User: The target is ribosome-binding factor A from the Bacteroidota/Chlorobiota group.

Target sequence: MGVLQEKISKLIQQELSMLFQKDEHYWFEGTMVSVSVVRVTADLSLAKVYISAFGKKKPQEILDILNEHVHEVRFALGNRIKNKVRKIPELRFYIDDSLEYAQKIDELLKN

Starting minibinder: SLSEKMLQELKEIFRDNGLGRFADPIEKYYNGEITLDELRRQIREGVKNPIYARLAVNTVDYYFIVKAAEDEAEEEANQ

In silico complex, binder last:
């Protein structure tokens, strides 16, 4: 992965994490949402965004909200990074299910 | 202060997310038996995944700082 690709991935991860922490639209209703990793394609046209969630809403519910509002999320991201990138990549959201497996293993070890 | 309804909601969130073992420390903080820093420390030390630990601590902070302030404002408005 190239240096520019890595820089853009980290920038997007940081900016989306801040946007989701603020939750200005109250989409998540107290569910804590974090961006675990962002992977940008080599041509910089697509950002794959992997999210984690903890709270009342299940991760799939958060994914559904983000996909429903993907254009709004991309617009807000663009306003934060337009001076740092030539174009704003398209966004595609995925669940980082590694936290779910770790959580289930921890619960089983308690018993 | 946080309402009892919101306390039970927070404990349920922890149970549903595989962290039910922290329901007792959460209630101990609510009852003044431990400090918030001690509750945060127990979560950070007891949750192996640091991302998950951070989300759990942020949830505790949200309820006991933000939701509690909202509950207090509602009570004052109703007096």
């Amino acid at each position: 992965m190239g240096v520019l690709q890595e820089k853009i991935s980290k920038l997007i991860q940081q900016e989306l994490s801040m946007l989701f922490q603020k939750d200005e639209h109250y989409w998540f209703e107290g569910t804590m949402v974090s961006v675990s990793v962002v992977r940008v394609t080599a041509d910089l046209s697509l950002a794959k965004v992997y999210i984690s969630a903890f709270g009342k809403k299940k991760p799939q519910e958060i994914l559904d909200i983000l996909n429903e509002h993907v254009h709004e999320v991309r617009f807000a991201l663009g306003n934060r990074i337009k001076n740092k990138v030539r174009k704003i990549p398209e966004l595609r959201f995925y669940i980082d299910d590694s936290l779910e497996y770790a959580q289930k293993i921890d619960e089983l070890l308690k018993n | 202060s946080l309402s009892e309804k919101m306390l039970q909601e927070l404990k349920e969130i922890f149970r549903d997310n595989g962290l039910g073992r922290f329901a007792d420390p959460i209630e101990k903080y609510y009852n003044g038996e431990i400090t918030l820093d001690e509750l945060r420390r127990q979560i950070r030390e007891g949750v192996k995944n640091p991302i998950y630990a951070r989300l759990a601590v942020n949830t505790v902070d949200y309820y006991f700082i933000v939701k509690a302030a909202e509950d207090e404002a509602e009570e004052e408005a109703n007096q």

Expert: Every structure and outcome discussed here is computed rather than measured.

User: What happens when the binder takes E9N, N58A and Y62L together?

Expert: This mutant scores below the starting design and has no reliable pose. Originally, E9 forms a salt bridge with target K56, N58 rests on target M32, and Y62 covers G30 and M32. Removing the charge and shrinking the other side chains may loosen these contacts, but no single substitution can be blamed.

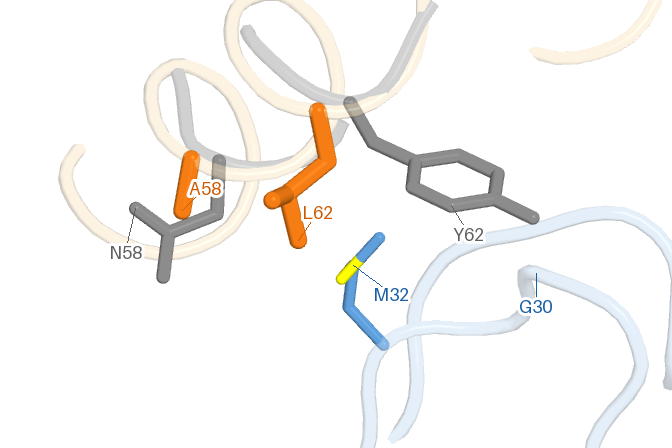
Y62L and N58A near target G30 and M32, with the mutant overlaid on the earlier pose, old side chains gray, new ones orange and target residues blue. In every panel, a dashed line is a polar contact in that particular model; only those that persist from model to model count as bonds in the text.

User: What about N58L alone?

Expert: It scores level with the start, which remains the working design. Leucine lies against target M32 as asparagine does. Binder I51 picks up target S36 and binder R54 hydrogen-bonds to target Q21, without a net benefit.

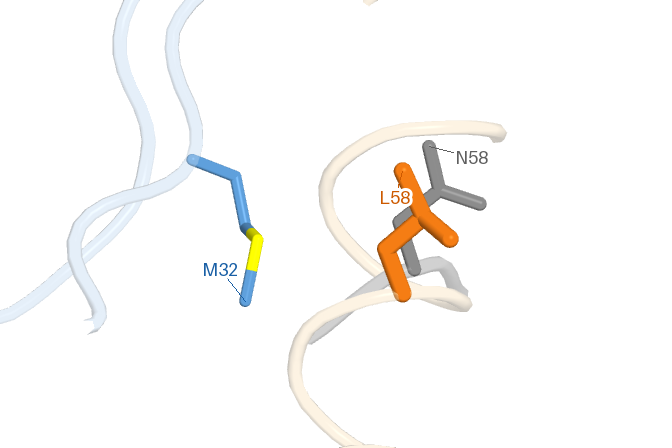
N58L beside target M32.

User: And F14W, G18Q and Y52V?

Expert: The calculation disfavors the combination and cannot place it with confidence. In the working design, F14 contacts target F54, G18 only grazes the target, and Y52 lies against target F54, L99 and Q103, hydrogen-bonding to the last. Valine has neither tyrosine's reach nor its hydroxyl, though the added bulk at 14 or 18 could also be responsible.

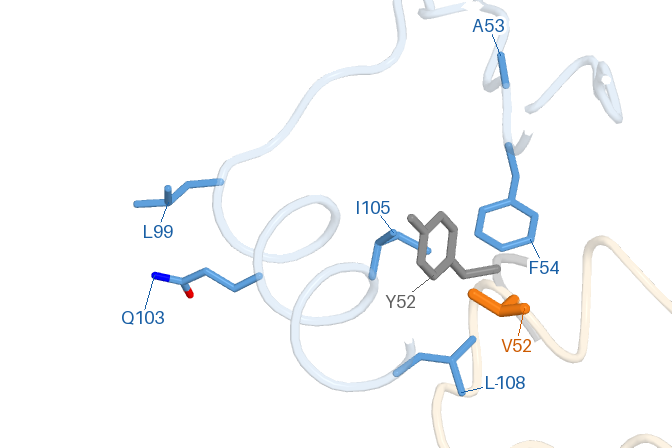
Y52V near target A53, F54, L99 and Q103.

User: How do N49H, R54M and N58R fare?

Expert: They score above the start and form the new working design. Loop residue H49 keeps asparagine's contact with target L99. In helix 4, M54 gives up arginine's hydrogen bond to target S34, while R58 retains target M32 and extends to hydrogen-bond with Q21. That longer reach may help, but the credit belongs to the group.

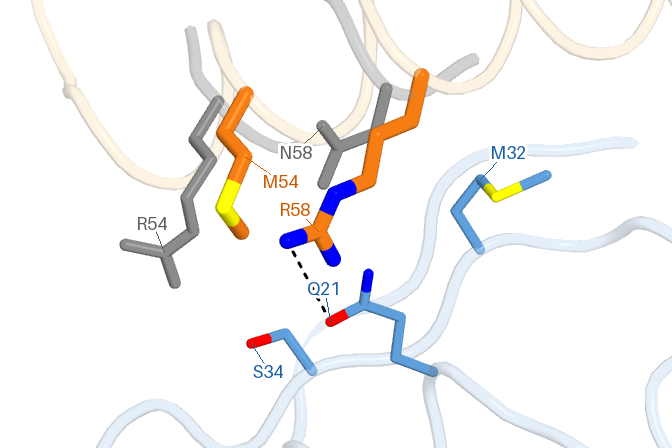
N58R and R54M with target Q21, M32 and S34.

User: What does I51Y do?

Expert: It falls far below the working design, with no dependable pose. Binder I51 sits against S36 on a target strand, where a long aromatic side chain may not fit.

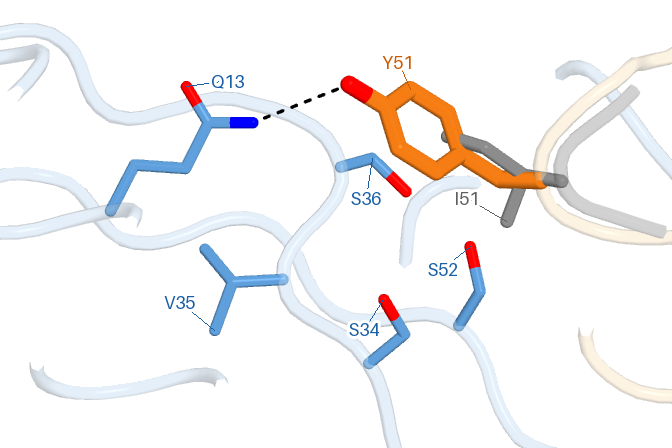
I51Y near target S34, V35 and S36.

User: And Y63W?

Expert: The calculation is indifferent, so tyrosine stays. Binder Y63 only brushes target K56 and tryptophan makes no lasting contact, suggesting a peripheral position.

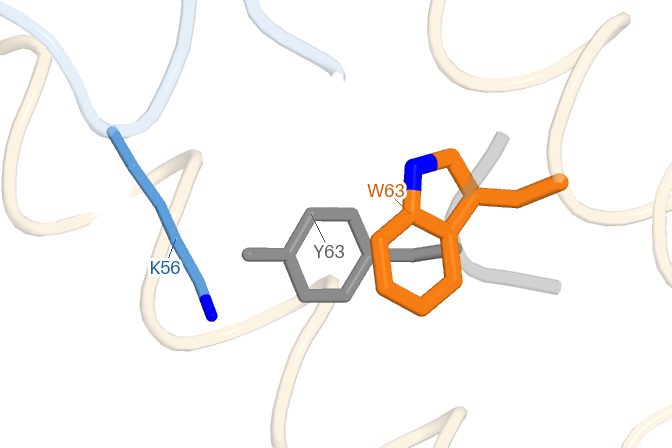
Y63W near target K56.

User: What about L19F in helix 2?

Expert: This mutant is favored and is carried forward. Leucine contacts target F54, whereas phenylalanine reaches both F54 and L99, plausibly filling the hydrophobic space between them. Binder Y52 trades its contacts with target F54 and Q103, hydrogen bond included, for one with S52, so that bond appears dispensable.

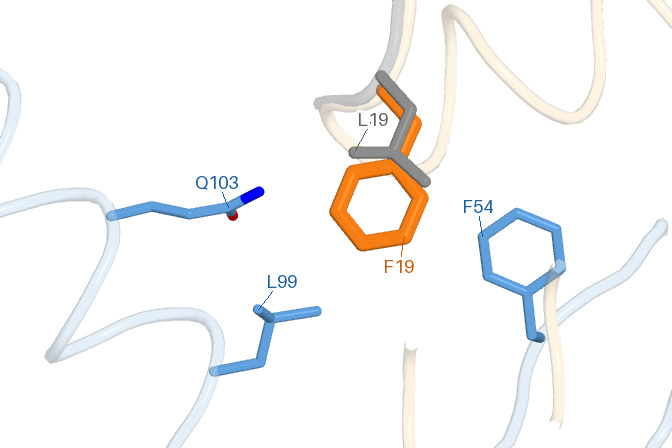
L19F with target F54, L99 and Q103.

User: How does E9D compare?

Expert: It scores below the working design. Glutamate forms a salt bridge with target K56, but aspartate holds no consistent contact, presumably because it is too short despite having the same charge. Binder H49 also loses target S98 and L99, and binder L55 loses A53.

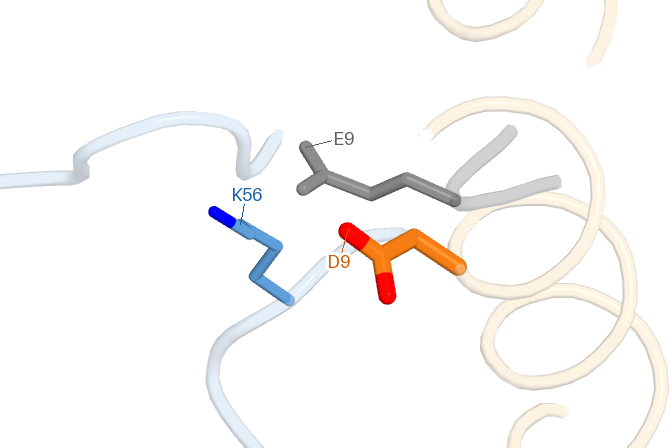
E9D near target K56.

User: What happens with M54E?

Expert: The result is essentially a tie, and methionine is kept. Binder M54 hardly meets target S34, and glutamate finds no stable partner. The hydrogen bond from binder R58 to target Q21 also disappears, so neither that bond nor this position seems decisive.

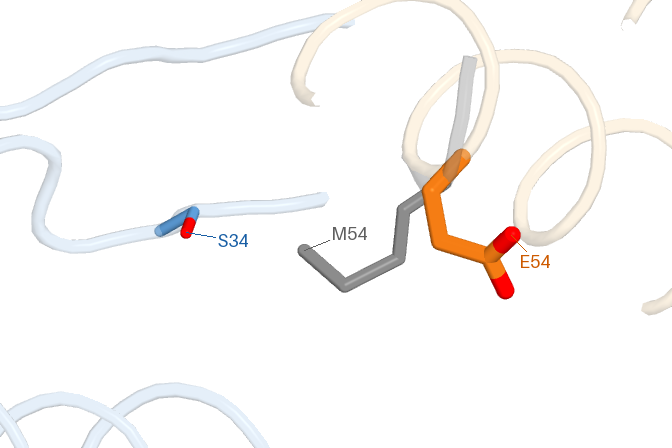
M54E near target S34.

User: And its neighbor, L55E?

Expert: The calculation strongly disfavors it and yields no trustworthy pose. Binder L55 nestles among target M32, S34, S52, A53 and F54. Glutamate would bury a charge there with no positive partner, a likely reason for the drop.

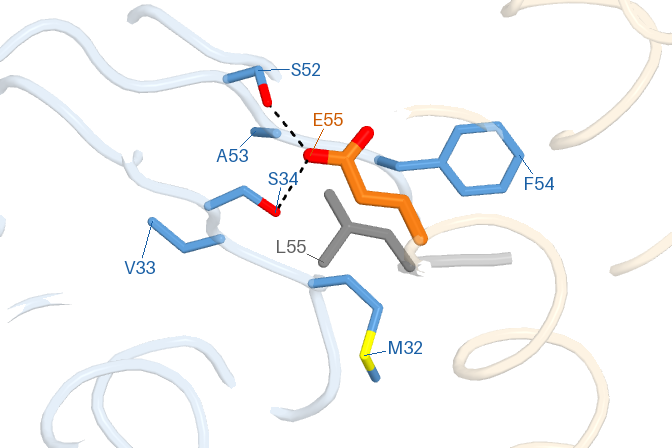
L55E among target M32, S34, S52, A53 and F54.

User: What about Y52L?

Expert: This one ranks below the working design. Tyrosine contacts target S52 and L99, while leucine keeps L99 and exchanges S52 for Q103. Binder H49 loses its hydrogen bond to target S98, and binder Y62 leaves G30. New contacts, including a salt bridge from binder R21 to target D106, do not compensate. The ring may help seat the binder against the strand.

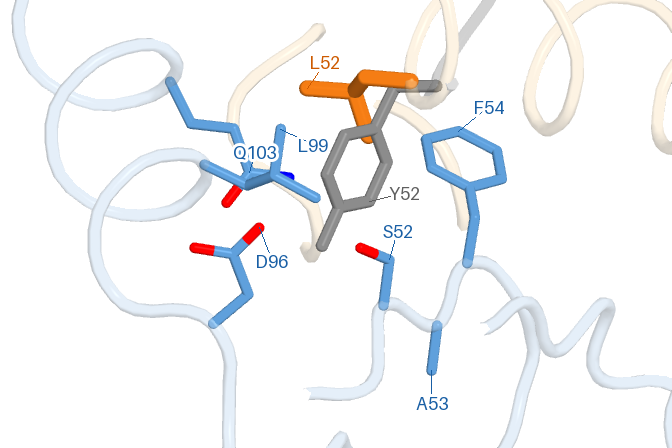
Y52L near target S52, F54, L99 and Q103.

User: How do N17E and Y63L do together?

Expert: The pair is disfavored, and the binder adopts a different pose. N17 contacts target F54 and hydrogen-bonds to the backbone of G55. Glutamate touches both but loses the bond, while L63 loses tyrosine's faint contact with target K56. Position 17 is the likelier cause, given how little Y63W matters, but it is not isolated here.

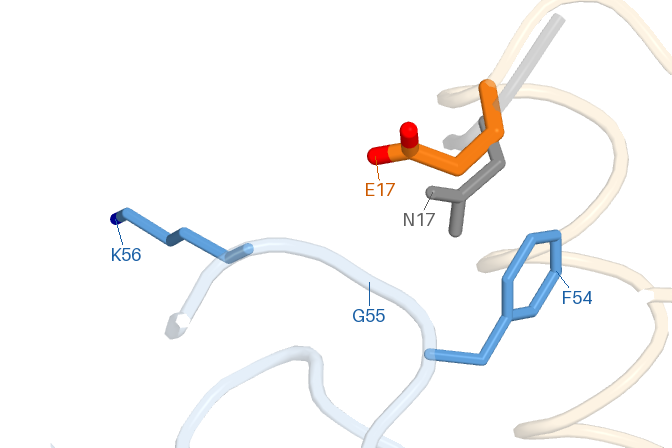
N17E near target F54, G55 and K56, with the old binder overlaid on the new pose.

User: What does T59L do?

Expert: It scores above the working design and replaces it. Threonine touches only target F54, whereas leucine spans M32, F54 and G55. Wider nonpolar coverage, perhaps with leucine's better helix propensity, seems to outweigh the loss of binder I13's contact with target F54 and binder R58's hydrogen bond to Q21.

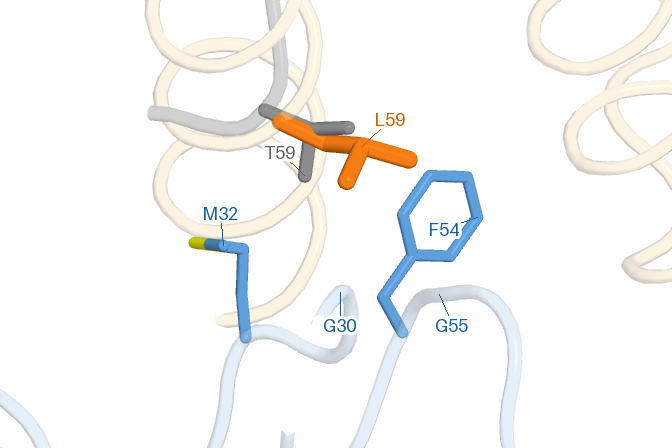
T59L with target M32, F54 and G55.

User: And L7V with I51Y?

Expert: The mutant scores far below the working design, and its placement is uncertain. Binder L7 has no regular target contact, while I51 rests on target S36. Since I51Y gives a similar result alone, the tyrosine is the probable cause.

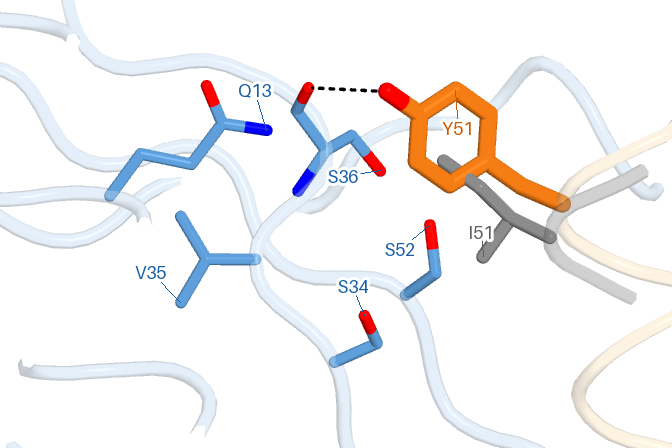
I51Y near target Q13, S34 and S36.

User: What about N17K and K48S?

Expert: The calculation strongly favors this pair, which becomes the working design. N17 contacts only target F54 at this stage. Lysine lies along F54 and L99, forms a salt bridge with E100, and hydrogen-bonds to the A53 backbone and, through its own backbone, to Q103. Binder I13 and Y52 regain target F54, and Y52 also bonds to the A53 backbone. S48 merely drops a marginal contact with target D106. Lysine's nonpolar stem and charged tip probably explain the gain, although N17K is not assessed alone.

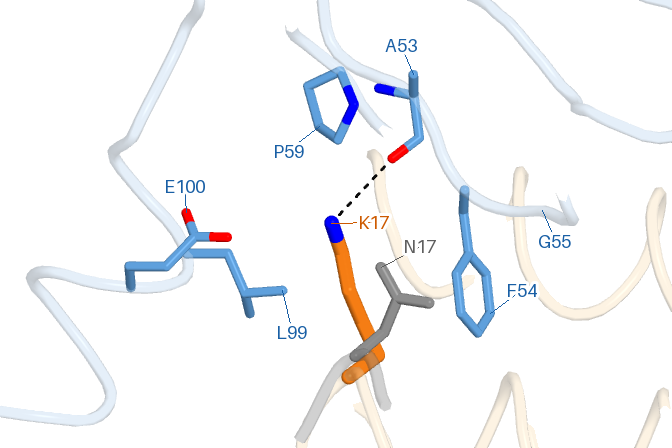
N17K with target A53, F54, L99 and E100.

User: And L59F?

Expert: It lands far below the working design. Phenylalanine touches target M32, F54 and G55 just as leucine does, so those contacts do not explain the drop. Elsewhere, binder I13 loses target F54, and binder K17 and H49 lose L99, while new contacts form with target Q103 and D106. The rigid ring may be too bulky, shifting the binder.

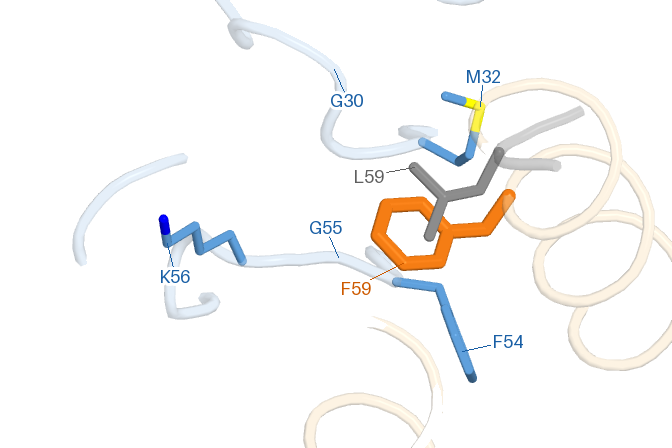
L59F with target M32, F54 and G55.

User: Which design is best overall?

Expert: The one carrying N17K, L19F, K48S, N49H, R54M, N58R and T59L. It scores far above the start and has a confident predicted interface.

Final sequence: SLSEKMLQELKEIFRDKGFGRFADPIEKYYNGEITLDELRRQIREGVSHPIYAMLAVRLVDYYFIVKAAEDEAEEEANQ

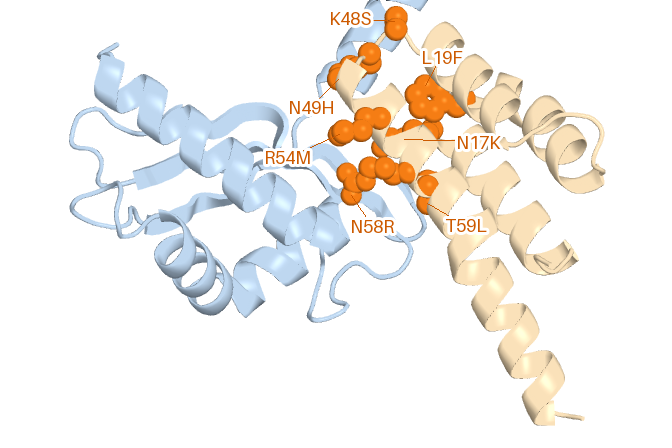
The final complex, with the target pale blue, the binder pale orange and side chains that differ from the start as orange spheres.

User: What does this target want from a binder?

Expert: The predictions favor a close nonpolar fit around target F54, extending to M32 on one side and L99 on the other. Binder I13, F14, F19, Y52, L55, A56 and L59 supply it. Size matters by position: aromatic rings are preferred at 19 and 52, but medium aliphatic side chains at 51 and 59, with leucine also suiting 55.

Around that core, the calculation favors long charged side chains that reach a partner: glutamate at 9 for target K56 and, probably, lysine at 17 for target E100. Binder H49, R58 and Y62 line the edges, though their individual contributions are unresolved, and positions 54 and 63 tolerate the single substitutions tried.

The predictions argue against a negative charge at 55 and possibly 17, a shorter acid at 9, leucine in place of tyrosine at 52, and bulky rings at 51 or 59.